# A minibinder for a Myxococcia cupin domain

A lone phenylalanine, on a strand that leads into a proline and a pair of histidines, marks this site on a cupin type-2 domain-containing protein from Myxococcia. The binder is a 72-residue minibinder with three helices. Nothing here has been assayed, so every structure and every effect on binding is a prediction.

Target sequence: MAESPHVFIYDQLEWDDPLSALDPDKRPPMQLVDQARKLGAKRKKIVRGEGGFFMNRSVMEKGFRVPTHSHDHDELIVVITGSCKFDAGIGDLEAGDSIVIHGGTSYGFTCGDEGMDFLTIRMGEARVALAEQDEGG

Starting binder: QSVEAIMDEMMSAGIPQDIQMLFFALVNAIQKAAEDADDDDDDDSKKEAREMAKMLDRWLKKNKDDFRKLRQ

This is the structural model for those sequences.
Amino acid sequence: MAESPHVFIYDQLEWDDPLSALDPDKRPPMQLVDQARKLGAKRKKIVRGEGGFFMNRSVMEKGFRVPTHSHDHDELIVVITGSCKFDAGIGDLEAGDSIVIHGGTSYGFTCGDEGMDFLTIRMGEARVALAEQDEGG
Amino acid sequence: QSVEAIMDEMMSAGIPQDIQMLFFALVNAIQKAAEDADDDDDDDSKKEAREMAKMLDRWLKKNKDDFRKLRQ
Repeated sequence: MAESPHVFIYDQLEWDDPLSALDPDKRPPMQLVDQARKLGAKRKKIVRGEGGFFMNRSVMEKGFRVPTHSHDHDELIVVITGSCKFDAGIGDLEAGDSIVIHGGTSYGFTCGDEGMDFLTIRMGEARVALAEQDEGG
Repeated sequence: QSVEAIMDEMMSAGIPQDIQMLFFALVNAIQKAAEDADDDDDDDSKKEAREMAKMLDRWLKKNKDDFRKLRQ
């Protein structure tokens, strides 16, 4: 059967509670949580797998640092407002710019003087399920 | 052990996607505190930043097996 179009109304979606993925007894000490809440970084889950799309909107304040890390999936980042500088001379992004980070590639960035408002997009839950066999231990 | 060294070790171990944003916020707060302590040359603040980094490291290690279940 054909699926009807689904409109996601941005202002009706809730910002993530940063602790929501954790049961209360698995959460970090409140000393750490209180420090993290003072930083202006928040995320909104917009598309949660429908049609194979996962899309988040993230808003980070001036100077916010995303440390070097990697994902097991390809990720597309699209800058809506503001700017960032990627590590290792990869490049600077401004509003309207985008970058594809392939799975397994390490990356990090620092937000510019106006912070950054951006989308992160990835494809397909099936690829994540296949990756569970490769970690061992 | 410096804050930078503690953080590098944690990043090499991998972070589950479900807690990624929380983890980045925690790392950012600790690194900012360490940078401010160095800029002020304040030994008490430097010690506090190191203790927060160790606290984050212990939390991740304590929950390592549970975090693997989250990803699967």

Each step mutates the binder and is compared with the best design so far.

## The start of helix 2

Step 1 is Gln17Asp, at a glutamine that hydrogen-bonds to target His73. The predicted outcome is no real change in binding, and the mutation is not kept. In a shifted pose, the aspartate makes a backbone hydrogen bond and a salt bridge with target Arg43, perhaps trading one polar contact for others of similar worth.

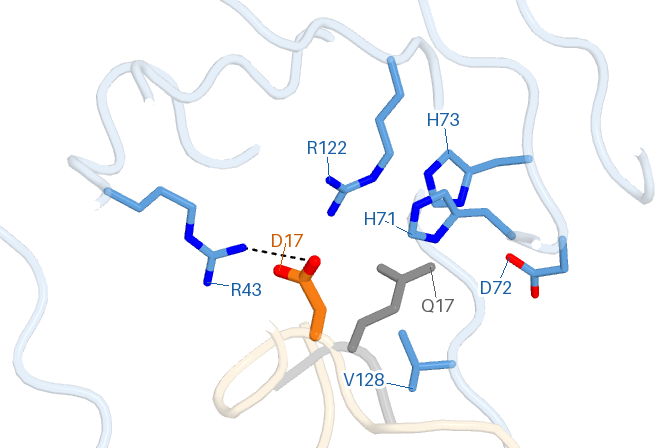
Gln17Asp near target Arg43 and His73, with the old side chain gray, the new one orange and target residues blue. The close-ups each come from a single predicted structure, whose polar contacts are dashed; only those that persist from model to model count as bonds in the text.

Step 2 combines Gln17Glu with Ala5Glu, at a helix 1 position without steady contact. If these are engineered in, the target is expected to find an unchanged partner, so neither stays. Glu17 pairs with target Arg122 and Glu5 remains free, while binder Leu56 and Phe67 lose their packing.

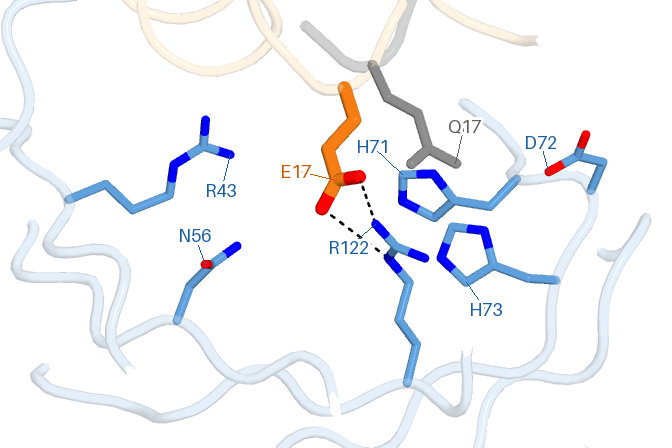
Gln17Glu near target Arg43, His73 and Arg122.

Step 3 makes Gln17Met, Met55Asn and Arg68Lys. In helix 3, Met55 rests on target Pro29, Gln31 and Leu32, while Arg68 has no steady partner. The trio has a neutral influence on modelled binding and is dropped. Met17 lies against target His71, possibly offsetting Asn55, which only grazes Leu32.

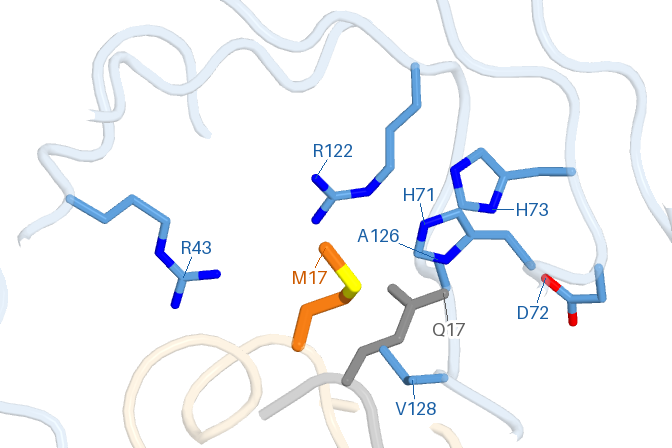
Gln17Met near target Arg43, His71 and His73.

Step 4 is Asp18Phe, where the aspartate brushes target Ala21. In its presence, predicted binding appears unaffected, and Asp18 stays. The ring settles on Ala21, but binder Met21 and Trp59 lose some packing, which may cancel the benefit.

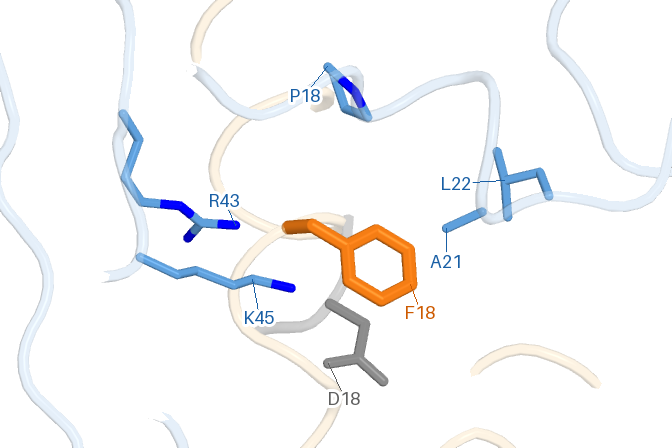
Asp18Phe near target Ala21 and Leu22, with the old binder laid onto the new pose.

Step 5 lengthens the same lightly touching residue with Asp18Glu. Once this is made, the computed interaction is preserved, and the mutation is set aside. Glutamate has the same charge and the same faint contact with target Ala21.

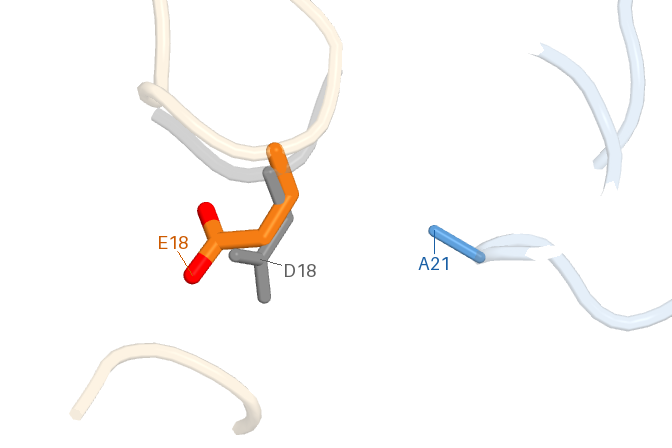
Asp18Glu beside target Ala21.

## The binder's tail and neighbouring helices

Step 6 is Arg68His, at a helix 3 residue with no lasting contact. The modelled interaction is undisturbed, and the arginine stays. Histidine finds no partner either, suggesting that this position contributes little.

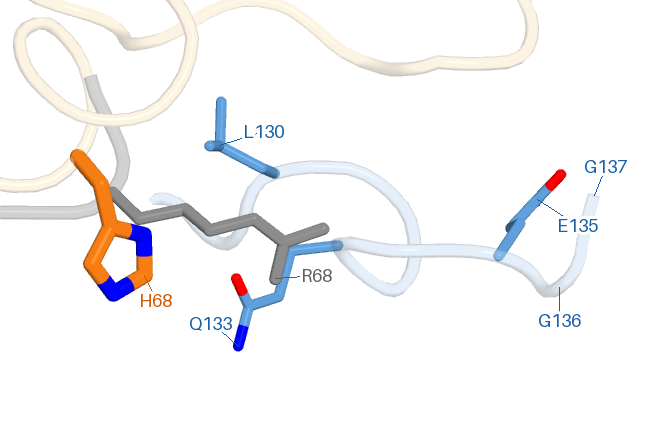
Arg68His with target Leu130, Gln133 and Glu135.

Step 7 pairs Met11Ile with Arg71Gly. Met11 in helix 1 packs against target Pro67 and His69, and Arg71 in the tail forms a salt bridge with target Glu135. The predicted outcome is no real change in binding, and neither is kept. Both positions lose their contacts, which therefore seem dispensable.

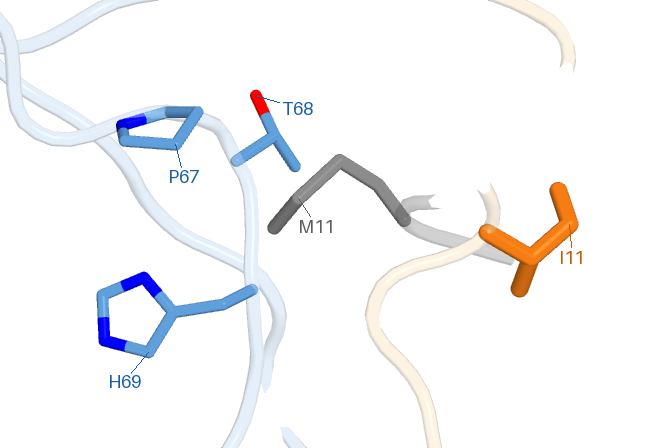
Met11Ile near target Pro67, Thr68 and His69.

Step 8 makes Gln17Ile, Leu56Val and Leu70Ile. Gln17 bonds to target His73, Leu56 lies on target Leu32, and Leu70 skims target Ala21 and Leu22. With these mutations the target is expected to find an unchanged partner, and they are discarded. The pose shifts and binder Trp59 loses contacts, but Val56 still covers Leu32. Ile17 makes a backbone hydrogen bond with target Arg43, which needs no particular side chain.

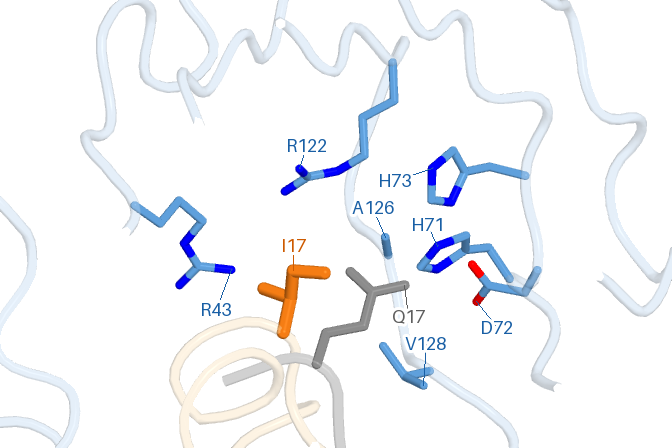
Gln17Ile near target Arg43, His71 and His73.

## The central face of helix 2

Step 9 makes Met21Phe, Ala25Gly and Met55Leu. Met21 packs on target Ala41, Lys42, Arg43 and Met60; Ala25 grazes target Ala36, Leu39 and Phe64; Met55 covers target Pro29, Gln31 and Leu32. The set has a neutral influence on predicted binding and is not adopted. Phe21 keeps the methionine's partners and adds target Ser58, so a ring evidently fits, while Leu55 retains only Leu32.

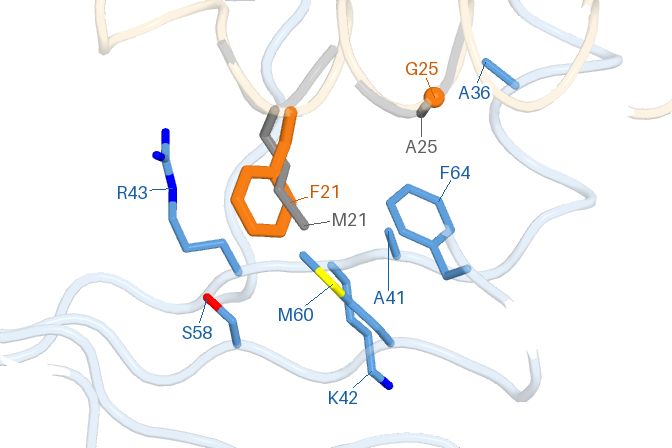
Met21Phe and Ala25Gly near target Ala41, Arg43, Met60 and Phe64.

Step 10 makes Met11Ile, Gln20Ala and Phe24Gln. Met11 touches target Pro67 and His69, Gln20 hydrogen-bonds to target His71, and Phe24 lies across target Phe64, Val66, Pro67 and His69. In their presence, computed binding appears diminished, and they are dropped. The pose shifts, bringing Ile11 to target Leu130 and Ala20 to target Val128, while Gln24 keeps only Pro67. Losing the ring from this largely nonpolar patch is a plausible cause, though no variant isolates it.

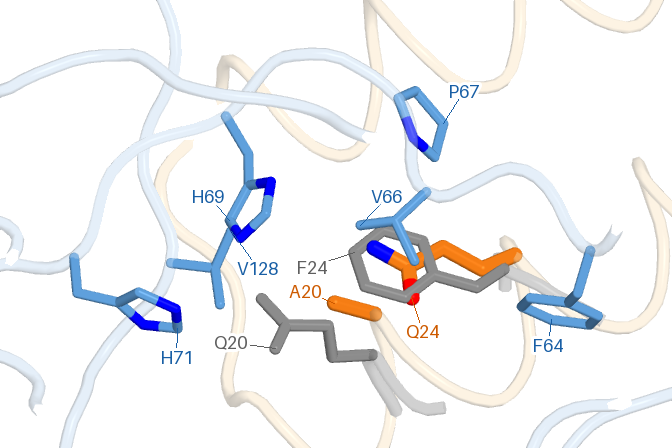
Phe24Gln and Gln20Ala near target Phe64, Pro67, His71 and Val128.

Step 11 makes Met21Lys, Phe24Tyr and Asn28Met. Met21 and Phe24 pack as just described, and Asn28 lies on target Phe64 and Arg65, hydrogen-bonding to the latter's backbone. Once these are made, the predicted interaction is severely undermined, and the variant is rejected. No reliable pose emerges, so explanations are tentative. Lysine would bring positive charge near target Lys42 and Arg43, tyrosine adds a hydroxyl to accommodate, and methionine lacks asparagine's hydrogen-bonding amide.

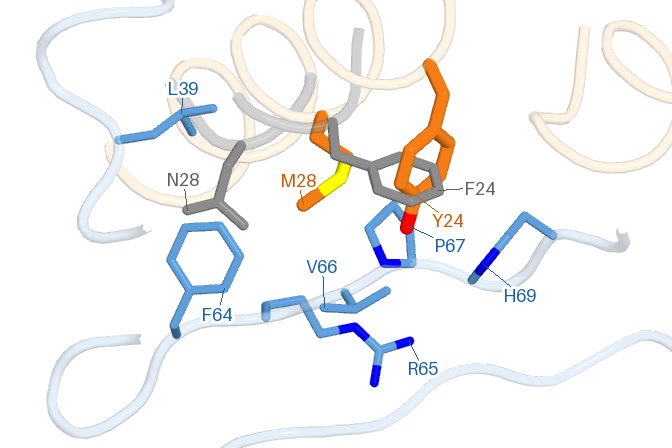
Asn28Met and Phe24Tyr near target Phe64, Arg65 and Pro67.

## Helix 3 against the target's helical stretch

Step 12 pairs Gln31Asn with Asp66Arg. Gln31 in helix 2 brushes target Arg65, and Asp66 in helix 3 forms a salt bridge with target Lys26. The modelled interaction is undisturbed, and neither is retained. In a shifted pose Asn31 is free and Arg66 still lies against Lys26, so the salt bridge appears optional.

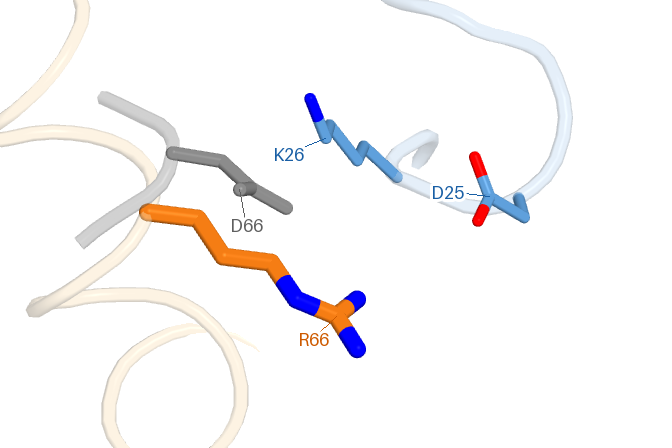
Asp66Arg near target Asp25 and Lys26.

Step 13 is Leu56Pro, where the leucine rests on target Leu32. The predicted outcome is a loss of binding, so Leu56 stays. Proline still touches Leu32, but binder Trp59 loses its hydrogen bond to the backbone of target Arg27, and binder Met11 and Leu26 lose packing. Since valine is tolerated in step 8, the likely problem is proline distorting the helix.

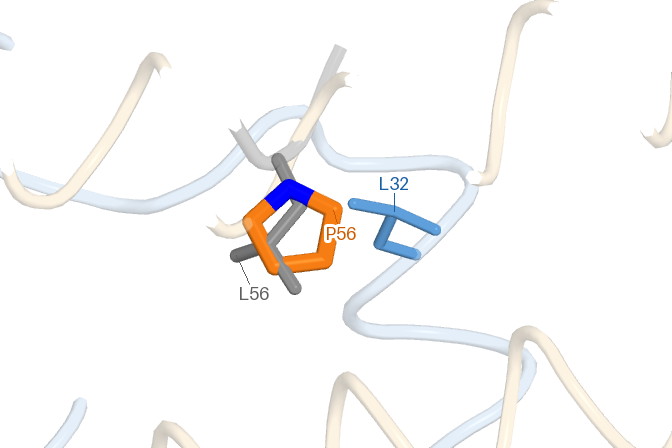
Leu56Pro beside target Leu32.

## Along the length of helix 2

Step 14 is Lys32Arg, at a lysine with no steady partner. If this is engineered in, the target is expected to find a tighter partner, and the variant becomes the best design so far. Arg32 only grazes target Leu39, binder Met7 replaces Met11 on target Pro67, and some packing on target Leu22 is lost. These contacts do not explain the gain.

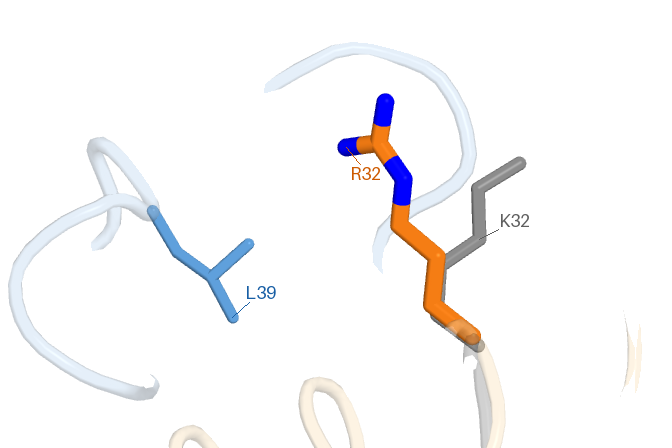
Lys32Arg beside target Leu39.

Step 15 makes Met21Trp, Ala29Gly and Asp57Ile. Met21 sits on target Ala41, Lys42, Arg43 and Met60, Ala29 touches target Gln35, and Asp57 has no steady contact. The set favors binding in the prediction and is carried forward. Trp21 spans target Pro18, Ala41, Lys42 and Arg43, Gly29 makes a backbone hydrogen bond with Gln35, and Ile57 stays free. Binder Asp18 gains a salt bridge with Arg43, although it nears the like charge of target Asp16. The broad indole may fill the site better, but no single mutation can be credited.

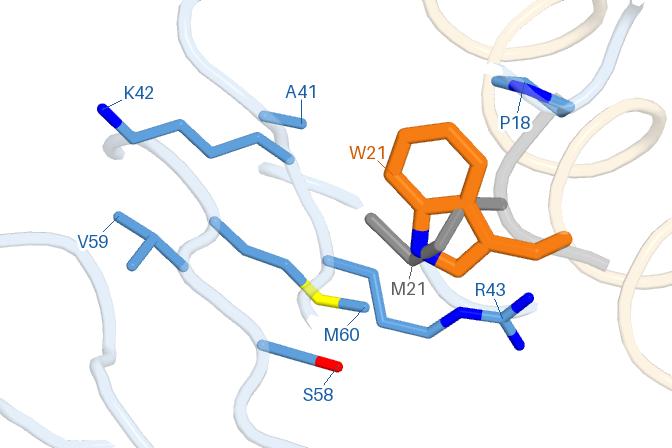
Met21Trp near target Pro18, Ala41, Arg43 and Met60.

Step 16 makes Leu26Phe, Arg32Tyr and Asp66Glu. Leu26 packs on target Pro28 and Leu32, and Asp66 pairs with target Lys26. Arg32 by now touches target Leu39, forms a salt bridge with target Glu61 and bonds to the backbone of target Lys62. In the presence of these mutations, computed binding appears greatly diminished, and they are discarded. Tyr32 keeps only Leu39, and Glu66 loses its salt bridge. Phe26 adds target Val33 and Ala36, yet binder Ile19, Leu22 and Trp59 lose packing. Crowding by the ring and loss of the arginine's polar contacts may both matter.

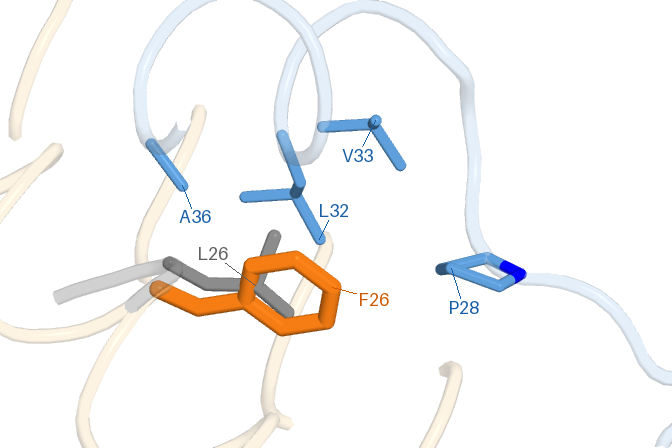
Leu26Phe among target Pro28, Leu32, Val33 and Ala36.

Step 17 pairs Ala25Leu with Leu70Met. Ala25 just reaches target Ala36, Leu39 and Phe64, and Leu70 skims target Ala21 and Leu22. Once these are made, the predicted interaction is strengthened, and both are kept. Leu25 packs against target Pro18 and Phe64, while Met70 only brushes Ala21. Filling a nonpolar gap is the likely reason, though neither mutation is tried alone.

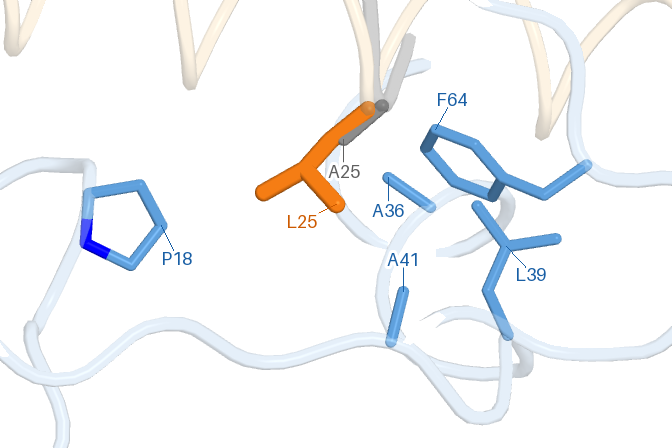
Ala25Leu among target Pro18, Leu39 and Phe64.

Step 18 pairs Gln17Glu with Arg58Ala. Gln17 now packs on target Arg43 and makes a backbone hydrogen bond with it, while Arg58 has no steady partner. The modelled interaction is undisturbed, and neither is kept. Glu17 forms salt bridges with target Arg48 and Arg122, whose benefit may be offset by the cost of shedding water.

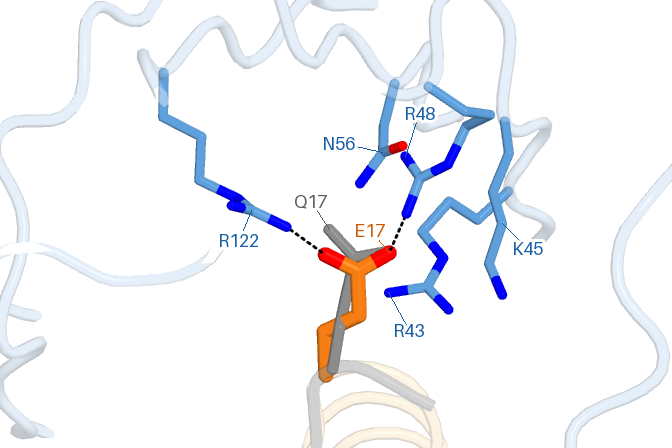
Gln17Glu near target Arg43, Arg48 and Arg122.

## The whole interface

The best design overall comes from step 17 and carries Met21Trp, Ala25Leu, Ala29Gly, Lys32Arg, Asp57Ile and Leu70Met. It is predicted to bind far better than the start, with a confidently modelled interface.

Final binder: QSVEAIMDEMMSAGIPQDIQWLFFLLVNGIQRAAEDADDDDDDDSKKEAREMAKMLIRWLKKNKDDFRKMRQ

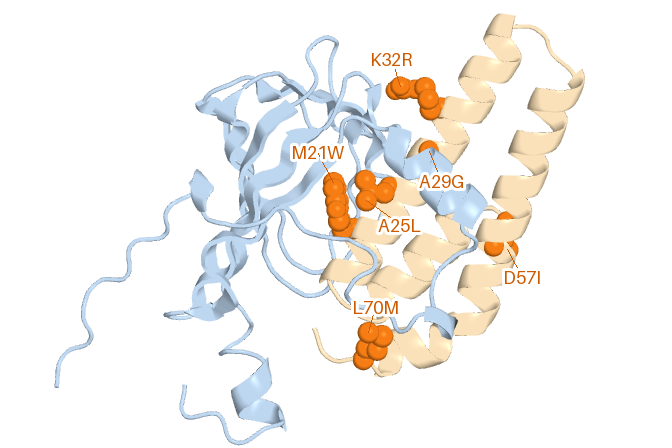
The final complex, with the target pale blue, the binder pale orange and side chains that differ from the start as orange spheres.

The predictions favor a nonpolar face on binder helix 2: a large side chain such as tryptophan at 21 against target Ala41 to Arg43, phenylalanine at 24 across target Phe64 and Pro67, and leucines at 22, 25 and 26 against target Pro18, Phe64, Pro28 and Leu32. Beyond it, they favor binder Asn28 bonding to the backbone of target Arg65, and binder Arg32 beside target Glu61. From helix 3, Met52, Met55 and Leu56 cover target Leu32, and Trp59 lies along target Lys26 to Pro29. Positions 22, 52 and 59 are never mutated, so their roles rest on contacts alone.

Extra salt bridges at binder position 17 bring no predicted gain, and the tail tolerates change. The predictions argue against proline at 56. On the weaker evidence of combined mutations, they also disfavor lysine at 21, polar substitutions at 24, added bulk at 26, and giving up the hydrogen-bonding side chains of Asn28 and Arg32.